# Reading nanobody edits against a bacterial twin-arginine translocation signal domain-containing protein

Target sequence: MTTSLPITRRGFVAGCGVALLGWRRPAPAHPTPRPGITAANVLPDSELVDAPEALPAFAAARRIPQVLDGIRCNCGCAALPGFYSLLSCYEASGMARICVICQGQARLADRLERAGKSLDEIRAATDARFG

Starting nanobody, numbered sequentially along the chain: EVQLVESGGRLVRTGGSLRLSCAASGFTLSDYGSGWFRQAPGKEREVVAAISSDGGTTWHADFVKGRFTISRDNAKNTVYLQMNSLKPEDTAVYYCAAKKRSYGNPRGSKMYWGQGTQVTVSS

This is the structural model for those sequences.
């Protein structure tokens, strides 16, 4: 008789007399950064007067748009139609102005990028903190 | 008529202080987040400081942090910018702005601007 614990991306292992609890969908993969991506569509600070707490995160998104384009948004926005990456949350249709998770991810990514961390290290850190 | 009117800009020496005021008329500023912006000749307008509608959250740009303080008095329908330790690079036209919080597309919420007040910092 074989028993395995369920995990988010793994299949159910059938064995004699064992039921698995809590089957989860796999988390969306981190997207591949688009070549040549820039911050051109990130909302300008003039559009953020109503959300001053978000301004540091938008500044981070403008500094490292290519990094944010390689990170999924952990608040679930990555599953919405038309959203590509964490960078999408900082554009006109995005939720970063009001989403503390999106804001936290961008600020963490900016700190780690300045510290010389790789994209994969940044992905792992955002998954550990906000996942 | 909805208006924001800035006042208090003038010529000051390096190291001096100024307090800018922004009075709202025709609407209740307490429903709005507010900010101060500046524009030097030939440069793009940049946000200097912002304050939430209830005053509970403030933000200041790094280039003014520790020197400038945004505040509001909702009973007077007014937003302020206290400017200390002024430098020649602070010379600009300063604008007040107000925007109602939007939970949808931010471009669908109107931004109100004042006419600006000139601050000039001499050496």
């Amino acid at each position: 008789m074989t028993t395995s614990l369920p995990i988010t991306r793994r299949g159910f292992v059938a064995g004699c007399g064992v039921a698995l609890l809590g089957w989860r969908r796999p988390a969306p993969a981190h997207p591949t950064p688009r070549p040549g991506i820039t911050a051109a569509n990130v909302l300008p600070d003039s559009e953020l007067v109503d959300a001053p707490e978000a301004l540091p995160a938008f500044a981070a998104a403008r500094r490292i748009p290519q990094v944010l384009d390689g990170i999924r948004c952990n608040c679930g926005c990555a599953a919405l139609p038309g959203f590509y990456s964490l960078l999408s949350c900082y554009e006109a249709s995005g939720m970063a102005r009001i989403c503390v998770i999106c804001q936290g991810q961008a600020r963490l990514a900016d700190r780690l990028e300045r510290a010389g961390k790789s994209l994969d290290e940044i992905r792992a850190a955002t998954d550990a903190r906000f996942g | 008529e909805v208006q924001l009117v800035e006042s208090g800009g003038r010529l000051v020496r390096t190291g001096g202080s100024l307090r800018l005021s922004c009075a709202a008329s025709g609407f209740t500023l307490s429903d709005y987040g507010s900010g101060w912006f500046r524009q030097a000749p030939g440069k793009e307008r940049e946000v200097v400081a912002a304050i939430s509608s209830d005053g509970g959250t403030t933000w200041h740009a790094d280039f003014v942090k520790g020197r400038f303080t945004i505040s509001r008095d909702n009973a007077k329908n007014t937003v302020y910018l206290q400017m200390n330790s002024l430098k020649p690079e602070d010379t600009a036209v300063y604008y007040c702005a107000a925007k109602k919080r939007s939970y949808g597309n931010p471009r669908g919420s109107k931004m109100y601007w004042g006419q600006g007040t000139q601050v000039t910092v001499s050496s």

Every structure and every rise or fall in binding described here is computed rather than measured.

## Mutant 1: Ile51 to Pro

Changing the binder's Ile51 to Pro, in CDR2, gives a large predicted loss against the starting design, our initial reference. Ile51 only grazes target Val49 and Pro52, yet the mutant cannot be placed reliably on the target. Proline restricts the backbone and removes an amide hydrogen, so it may distort the strand leading into CDR2.

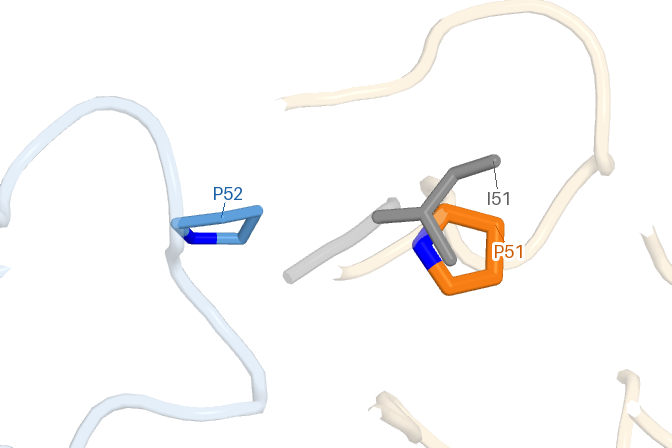
Ile51 to Pro, with the old side chain in gray, the new one in orange and target Pro52 in blue. Only one of the repeated predictions is pictured each time, with dashes for its possible hydrogen bonds; the text counts only contacts that most of the models share.

## Mutant 2: Gly35 to Val

With Gly35 to Val in CDR1, computed binding goes down sharply. The glycine makes marginal contact with target Val49, and the mutant yields no dependable complex. Glycine often occupies places too tight for a side chain, so a branched valine may simply not fit.

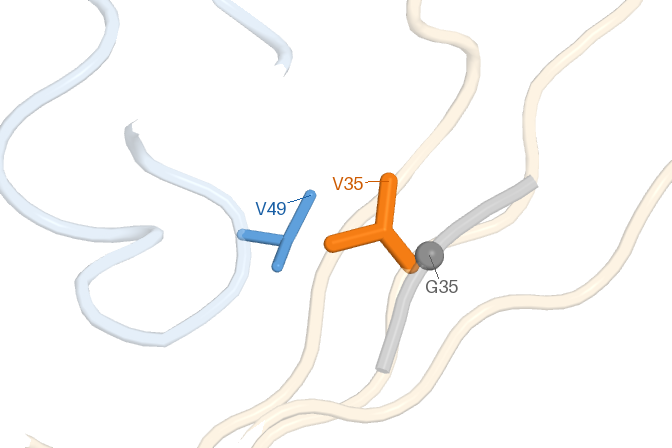
Gly35 to Val, shown with target Val49.

## Mutant 3: Lys100 to Glu

Lys100 to Glu, in CDR3, is predicted to be helpful, and this mutant becomes the reference. Both side chains lie at the edge of contact with target Asp50, so the contacts do not explain the gain. Simple charge matching would have favored lysine near an aspartate, which shows how little proximity alone can tell us.

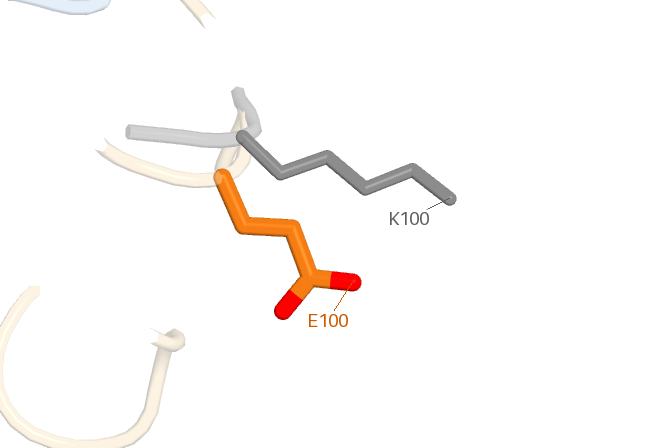
Lys100 to Glu, with no target residue near enough to draw.

## Mutant 4: Gly33 to Asn

The CDR1 edit Gly33 to Asn is predicted to weaken binding greatly. Gly33 brushes target Val49 and Asp50, whereas the mutant has no well-defined binding position. Asparagine can form hydrogen bonds, but its added volume may crowd this spot or alter the loop's shape.

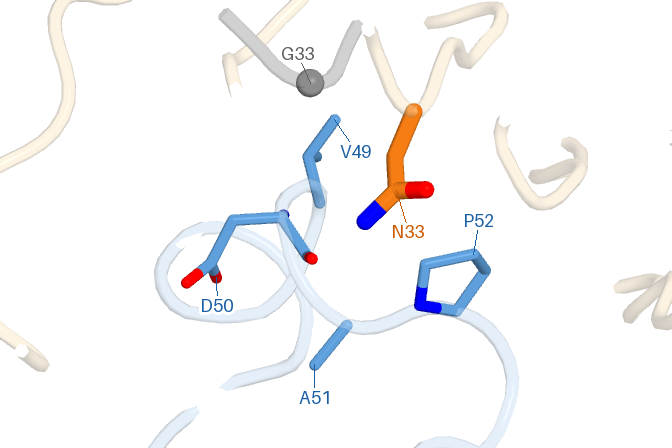
Gly33 to Asn beside target Val49, Asp50, Ala51 and Pro52.

## Mutant 5: Ala50 to Ile, Glu100 to Asn, Ser102 to Thr

Ala50 to Ile in CDR2, with Glu100 to Asn and Ser102 to Thr in CDR3, produces a large predicted loss. In the reference, binder Ala50 lightly meets target Val49, Pro52 and Leu55, Glu100 is peripheral, and the Ser102 backbone hydrogen-bonds to target Asp50 and Arg97. No reliable complex emerges afterward. Isoleucine could overfill the space at position 50, or threonine could disturb CDR3, but the effects cannot be separated.

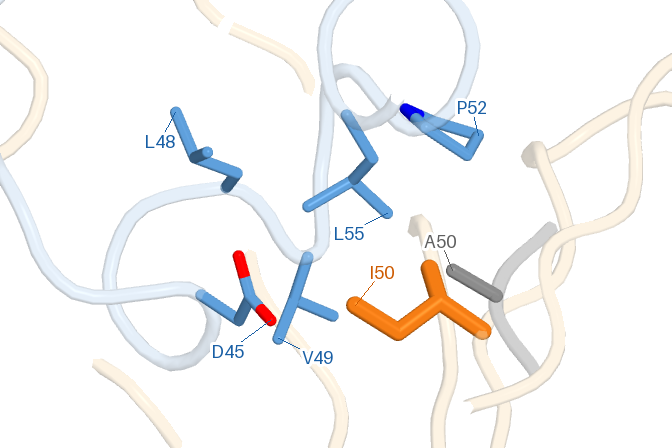
Ala50 to Ile among target Asp45, Leu48, Val49, Pro52 and Leu55.

## Mutant 6: Ile51 to Tyr

Computed binding goes far down with Ile51 to Tyr. Tyrosine keeps the same faint contact with target Val49 and Pro52, and binder Ala50 even gains packing against Pro52. These contacts do not account for the loss. One possibility is that isoleucine supports CDR2 from within, in a way an aromatic ring cannot.

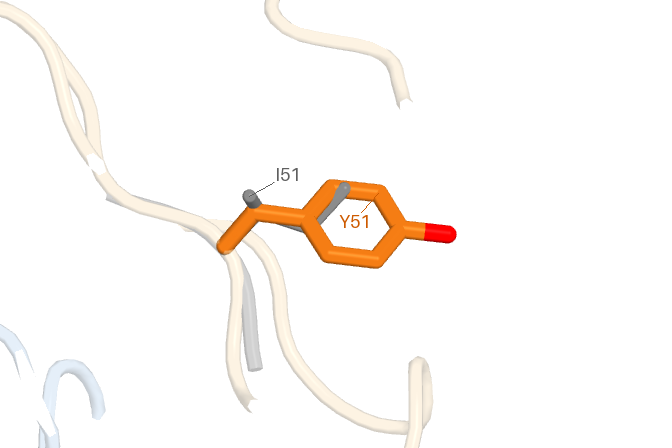
Ile51 to Tyr, with the old binder laid onto the new pose and no target residue close enough to show.

## Mutant 7: Gly33 to Ser, Ser34 to Thr, Glu100 to Gly

Together, Gly33 to Ser and Ser34 to Thr in CDR1 and Glu100 to Gly in CDR3 are predicted to be very harmful. The original residues only skim the target around Val49 and Asp50, and the mutant's placement is uncertain. Extra bulk in CDR1 and a looser CDR3 are both plausible causes.

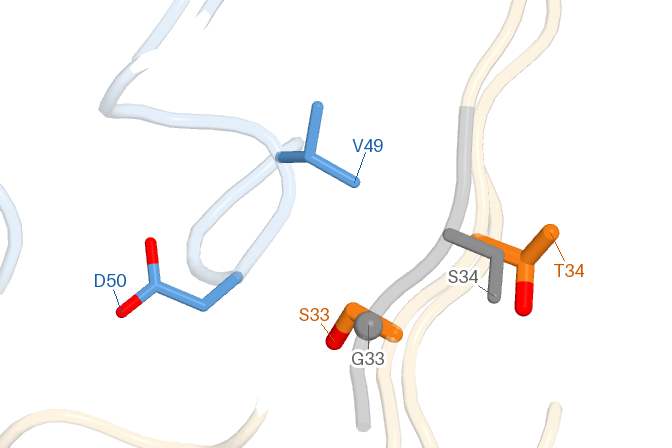
Gly33 to Ser and Ser34 to Thr, with target Val49 and Asp50.

## Mutant 8: Gly33 to Ile, Trp59 to Pro, Asn105 to Leu

A large predicted loss follows Gly33 to Ile, Trp59 to Pro and Asn105 to Leu, one edit in each CDR. In the reference, Trp59 rests against target Pro52, Leu55 and Pro56, and Asn105 against target Ala92. The mutant has no trustworthy bound structure. A broad indole ring suits that nonpolar patch, which proline could hardly cover, although bulk at position 33 or the edit at 105 may also contribute.

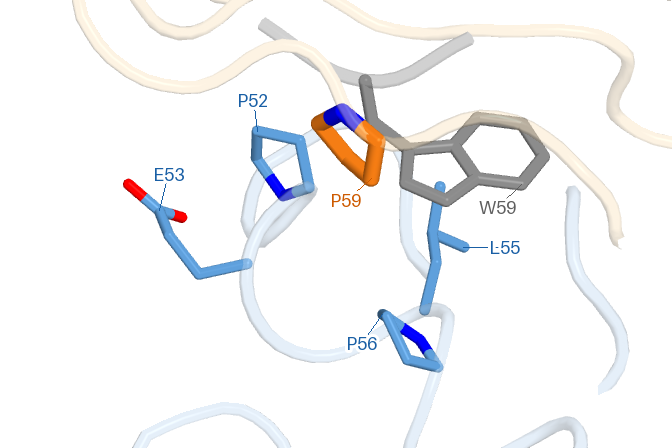
Trp59 to Pro opposite target Pro52, Glu53, Leu55 and Pro56.

## Mutant 9: Gly33 to Ser

On its own, Gly33 to Ser is predicted to weaken binding. Serine packs against target Asp50, which glycine hardly reached. Binder Lys99 gains a salt bridge to Asp50, and Arg101 settles against target Asp50 and Ala51. Meanwhile, binder Phe37, Ser52 and Lys99 lose their packing with target Asp45, Pro52 and Glu47, respectively. Even a small side chain here appears to shift the interface, at a cost the new contacts do not repay.

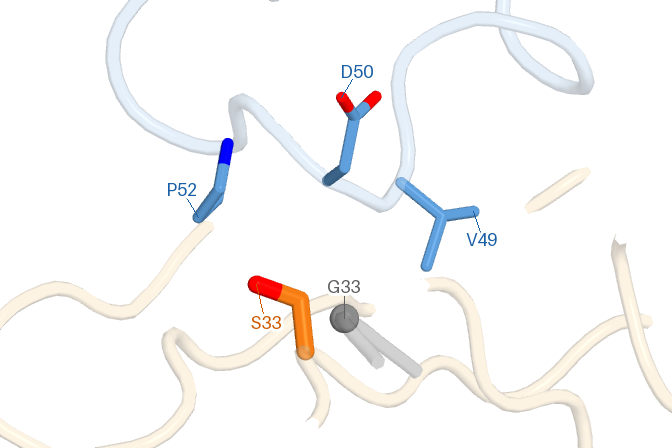
Gly33 to Ser near target Val49, Asp50 and Pro52.

## Mutant 10: Ile51 to Leu, Lys99 to Gln, Arg101 to Lys

Combining Ile51 to Leu in CDR2 with Lys99 to Gln and Arg101 to Lys in CDR3 sends computed binding steeply down. Lys99 lies along target Glu47, Val49 and Asp50 and forms a salt bridge with Glu47, while Ile51 and Arg101 make little contact in this reference. The mutant cannot be positioned with confidence. Neutral glutamine cannot keep the salt bridge, a likely cost that this combination does not isolate.

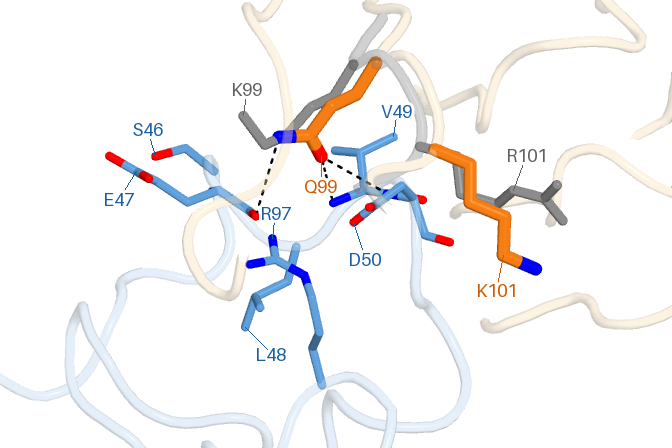
Lys99 to Gln and Arg101 to Lys, with target Ser46 through Asp50 and Arg97.

## Mutant 11: Gly35 to Tyr

Gly35 to Tyr is predicted to be highly harmful. Glycine's slight contact with target Val49 gives way to an unreliable complex. Tyrosine could in principle pack against a valine, but this result and mutant 2 both suggest that this CDR1 position lacks room.

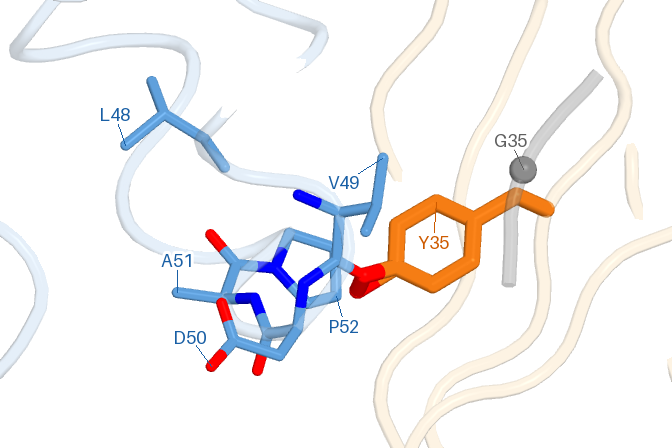
Gly35 to Tyr alongside target Leu48 through Pro52.

## Mutant 12: Gly35 to Trp

The edit Gly35 to Trp brings a large predicted loss. With the largest side chain replacing glycine near target Val49, no convincing bound arrangement remains. Branched and aromatic replacements fare alike, which points to a need for glycine's small size or backbone freedom.

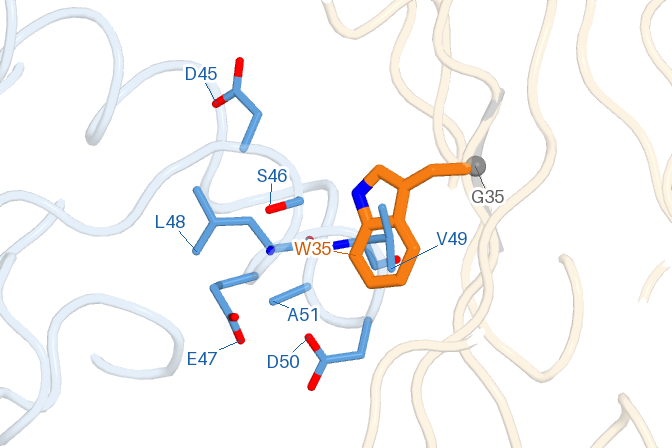
Gly35 to Trp, with the mutant laid onto the earlier design's pose beside target Asp45 through Ala51.

## Mutant 13: Met111 to Asn

Computed binding goes up with Met111 to Asn in CDR3, and the edit joins Glu100 in the new reference. Methionine rests against target Ser46, whereas asparagine hydrogen-bonds to target Glu47. Elsewhere, binder Ala50 gains packing with target Val49 and Pro52. A shorter side chain may let the surfaces sit closer, and the amide offers a suitable donor for the glutamate.

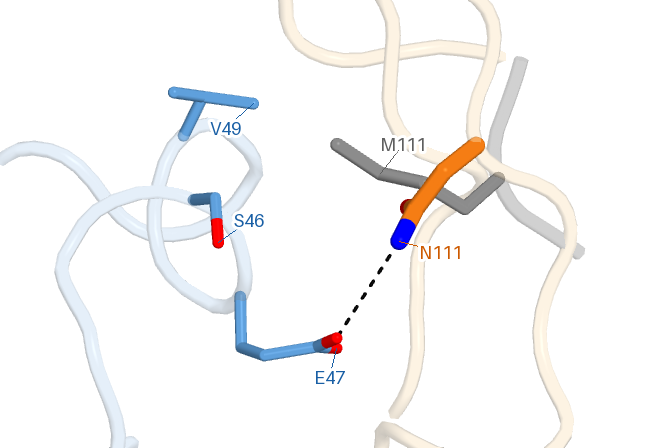
Met111 to Asn, with target Ser46, Glu47 and Val49.

## Mutant 14: Ile51 to Trp

Ile51 to Trp is predicted to weaken binding severely. Tryptophan retains only a glancing contact with target Val49, but its neighbors' contacts change. Binder Val47 gains packing with target Leu55, and binder Ser53 meets target Asp50 through packing and a hydrogen bond between backbones. In exchange, binder Ala50, Thr57 and Trp59 lose packing with target Val49, Pro52 and Pro56, respectively. As with proline and tyrosine, altered support for CDR2 is a reasonable inference.

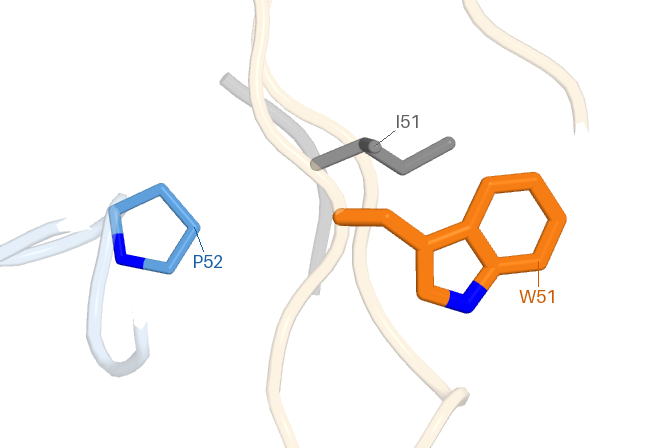
Ile51 to Trp, shown with target Pro52.

## Mutant 15: Lys99 to Asn, Pro106 to Trp, Arg107 to Met

The CDR3 edits Lys99 to Asn, Pro106 to Trp and Arg107 to Met cause a large predicted loss. Beforehand, Lys99 pairs with target Glu47, Pro106 sits against target Leu43 and Arg97, and Arg107 just reaches target Ala92. Afterward, the binding geometry is unresolved. As in mutant 10, the charge at position 99 is gone, but crowding by tryptophan could matter as much.

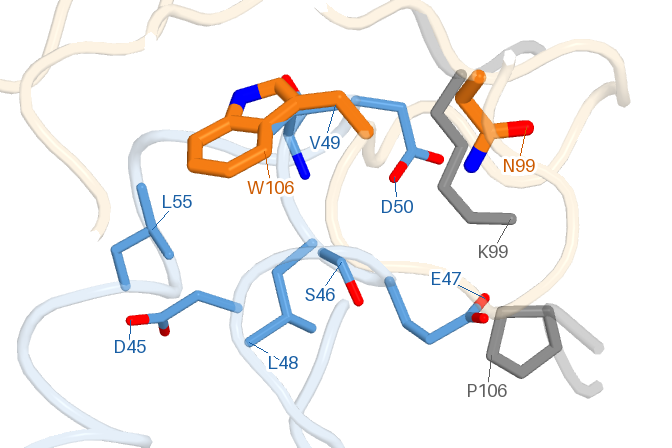
Lys99 to Asn and Pro106 to Trp, with the mutant laid onto the earlier design's pose near target Asp45 through Asp50 and Leu55.

## Mutant 16: Thr57 to Ile, Pro106 to Ala, Asn111 to Val

Thr57 to Ile in CDR2, with Pro106 to Ala and Asn111 to Val in CDR3, is predicted to strengthen binding, and all three enter the reference. Ile57 keeps threonine's packing against target Pro52 and Glu53, with more nonpolar surface. Ala106 retains target Leu43 but gives up Arg97. Val111 trades the hydrogen bond to target Glu47 for packing against Ser46 and Glu47.

Nearby, binder Asn105 now packs against target Ser93, and binder Arg107 hydrogen-bonds to it. Removing proline may let CDR3 settle toward that target loop, though no single edit can be credited.

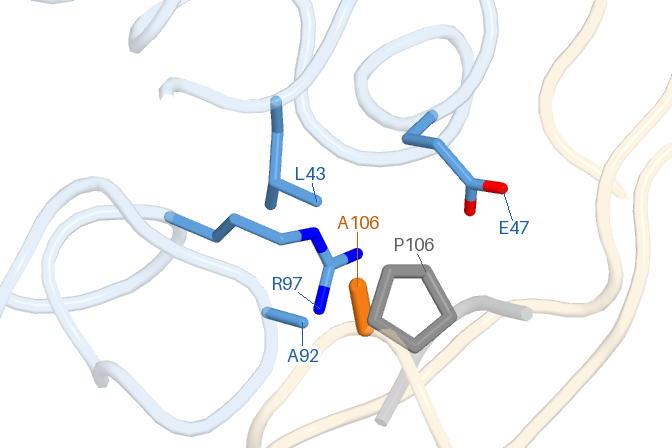
Pro106 to Ala, with target Leu43, Glu47, Ala92 and Arg97.

## The resulting design

Mutant 16 is the best overall, with a large predicted gain over the start and a confidently modelled interface. Its net edits are Thr57 to Ile, Lys100 to Glu, Pro106 to Ala and Met111 to Val.

Final sequence: EVQLVESGGRLVRTGGSLRLSCAASGFTLSDYGSGWFRQAPGKEREVVAAISSDGGITWHADFVKGRFTISRDNAKNTVYLQMNSLKPEDTAVYYCAAKERSYGNARGSKVYWGQGTQVTVSS

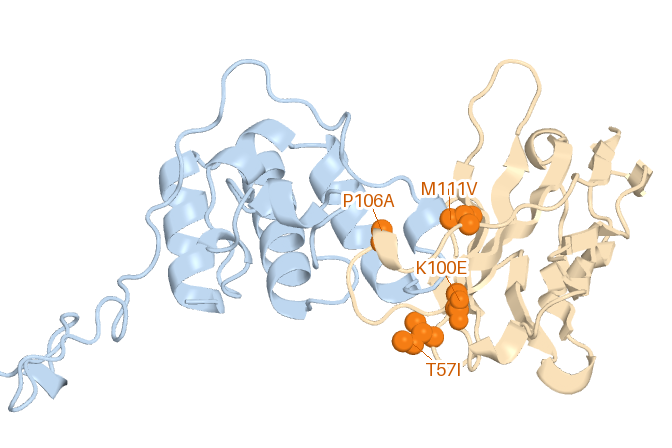
The whole final complex, with the target in pale blue, the binder in pale orange and side chains that differ from the start as orange spheres.

## What this target wants from a binder

The predictions favor nonpolar cover for target Val49, Pro52, Leu55 and Pro56. The binder supplies it with aromatic Phe37 and Trp59, small Ala50 and aliphatic Ile57. Framework Val47 and Trp113 extend the interface to target Asp45 and Ser46, respectively.

In CDR3, the favored designs keep a positive Lys99 opposite target Glu47. The final loop also makes backbone hydrogen bonds from Ser102 to target Asp50 and from Gly104 and Asn105 to target Arg97, so its shape probably matters as much as its side chains. Position 111 does well with residues shorter than methionine, and position 100 prefers glutamate to lysine for reasons the contacts leave open. Ile57, Ala106 and Val111 are supported only as a group.

The predictions argue against adding side chains at binder Gly33 or Gly35 and against replacing Ile51, even though these residues scarcely meet the target. They also suggest caution in removing Trp59 or the charge on Lys99, although that evidence comes only from combined edits.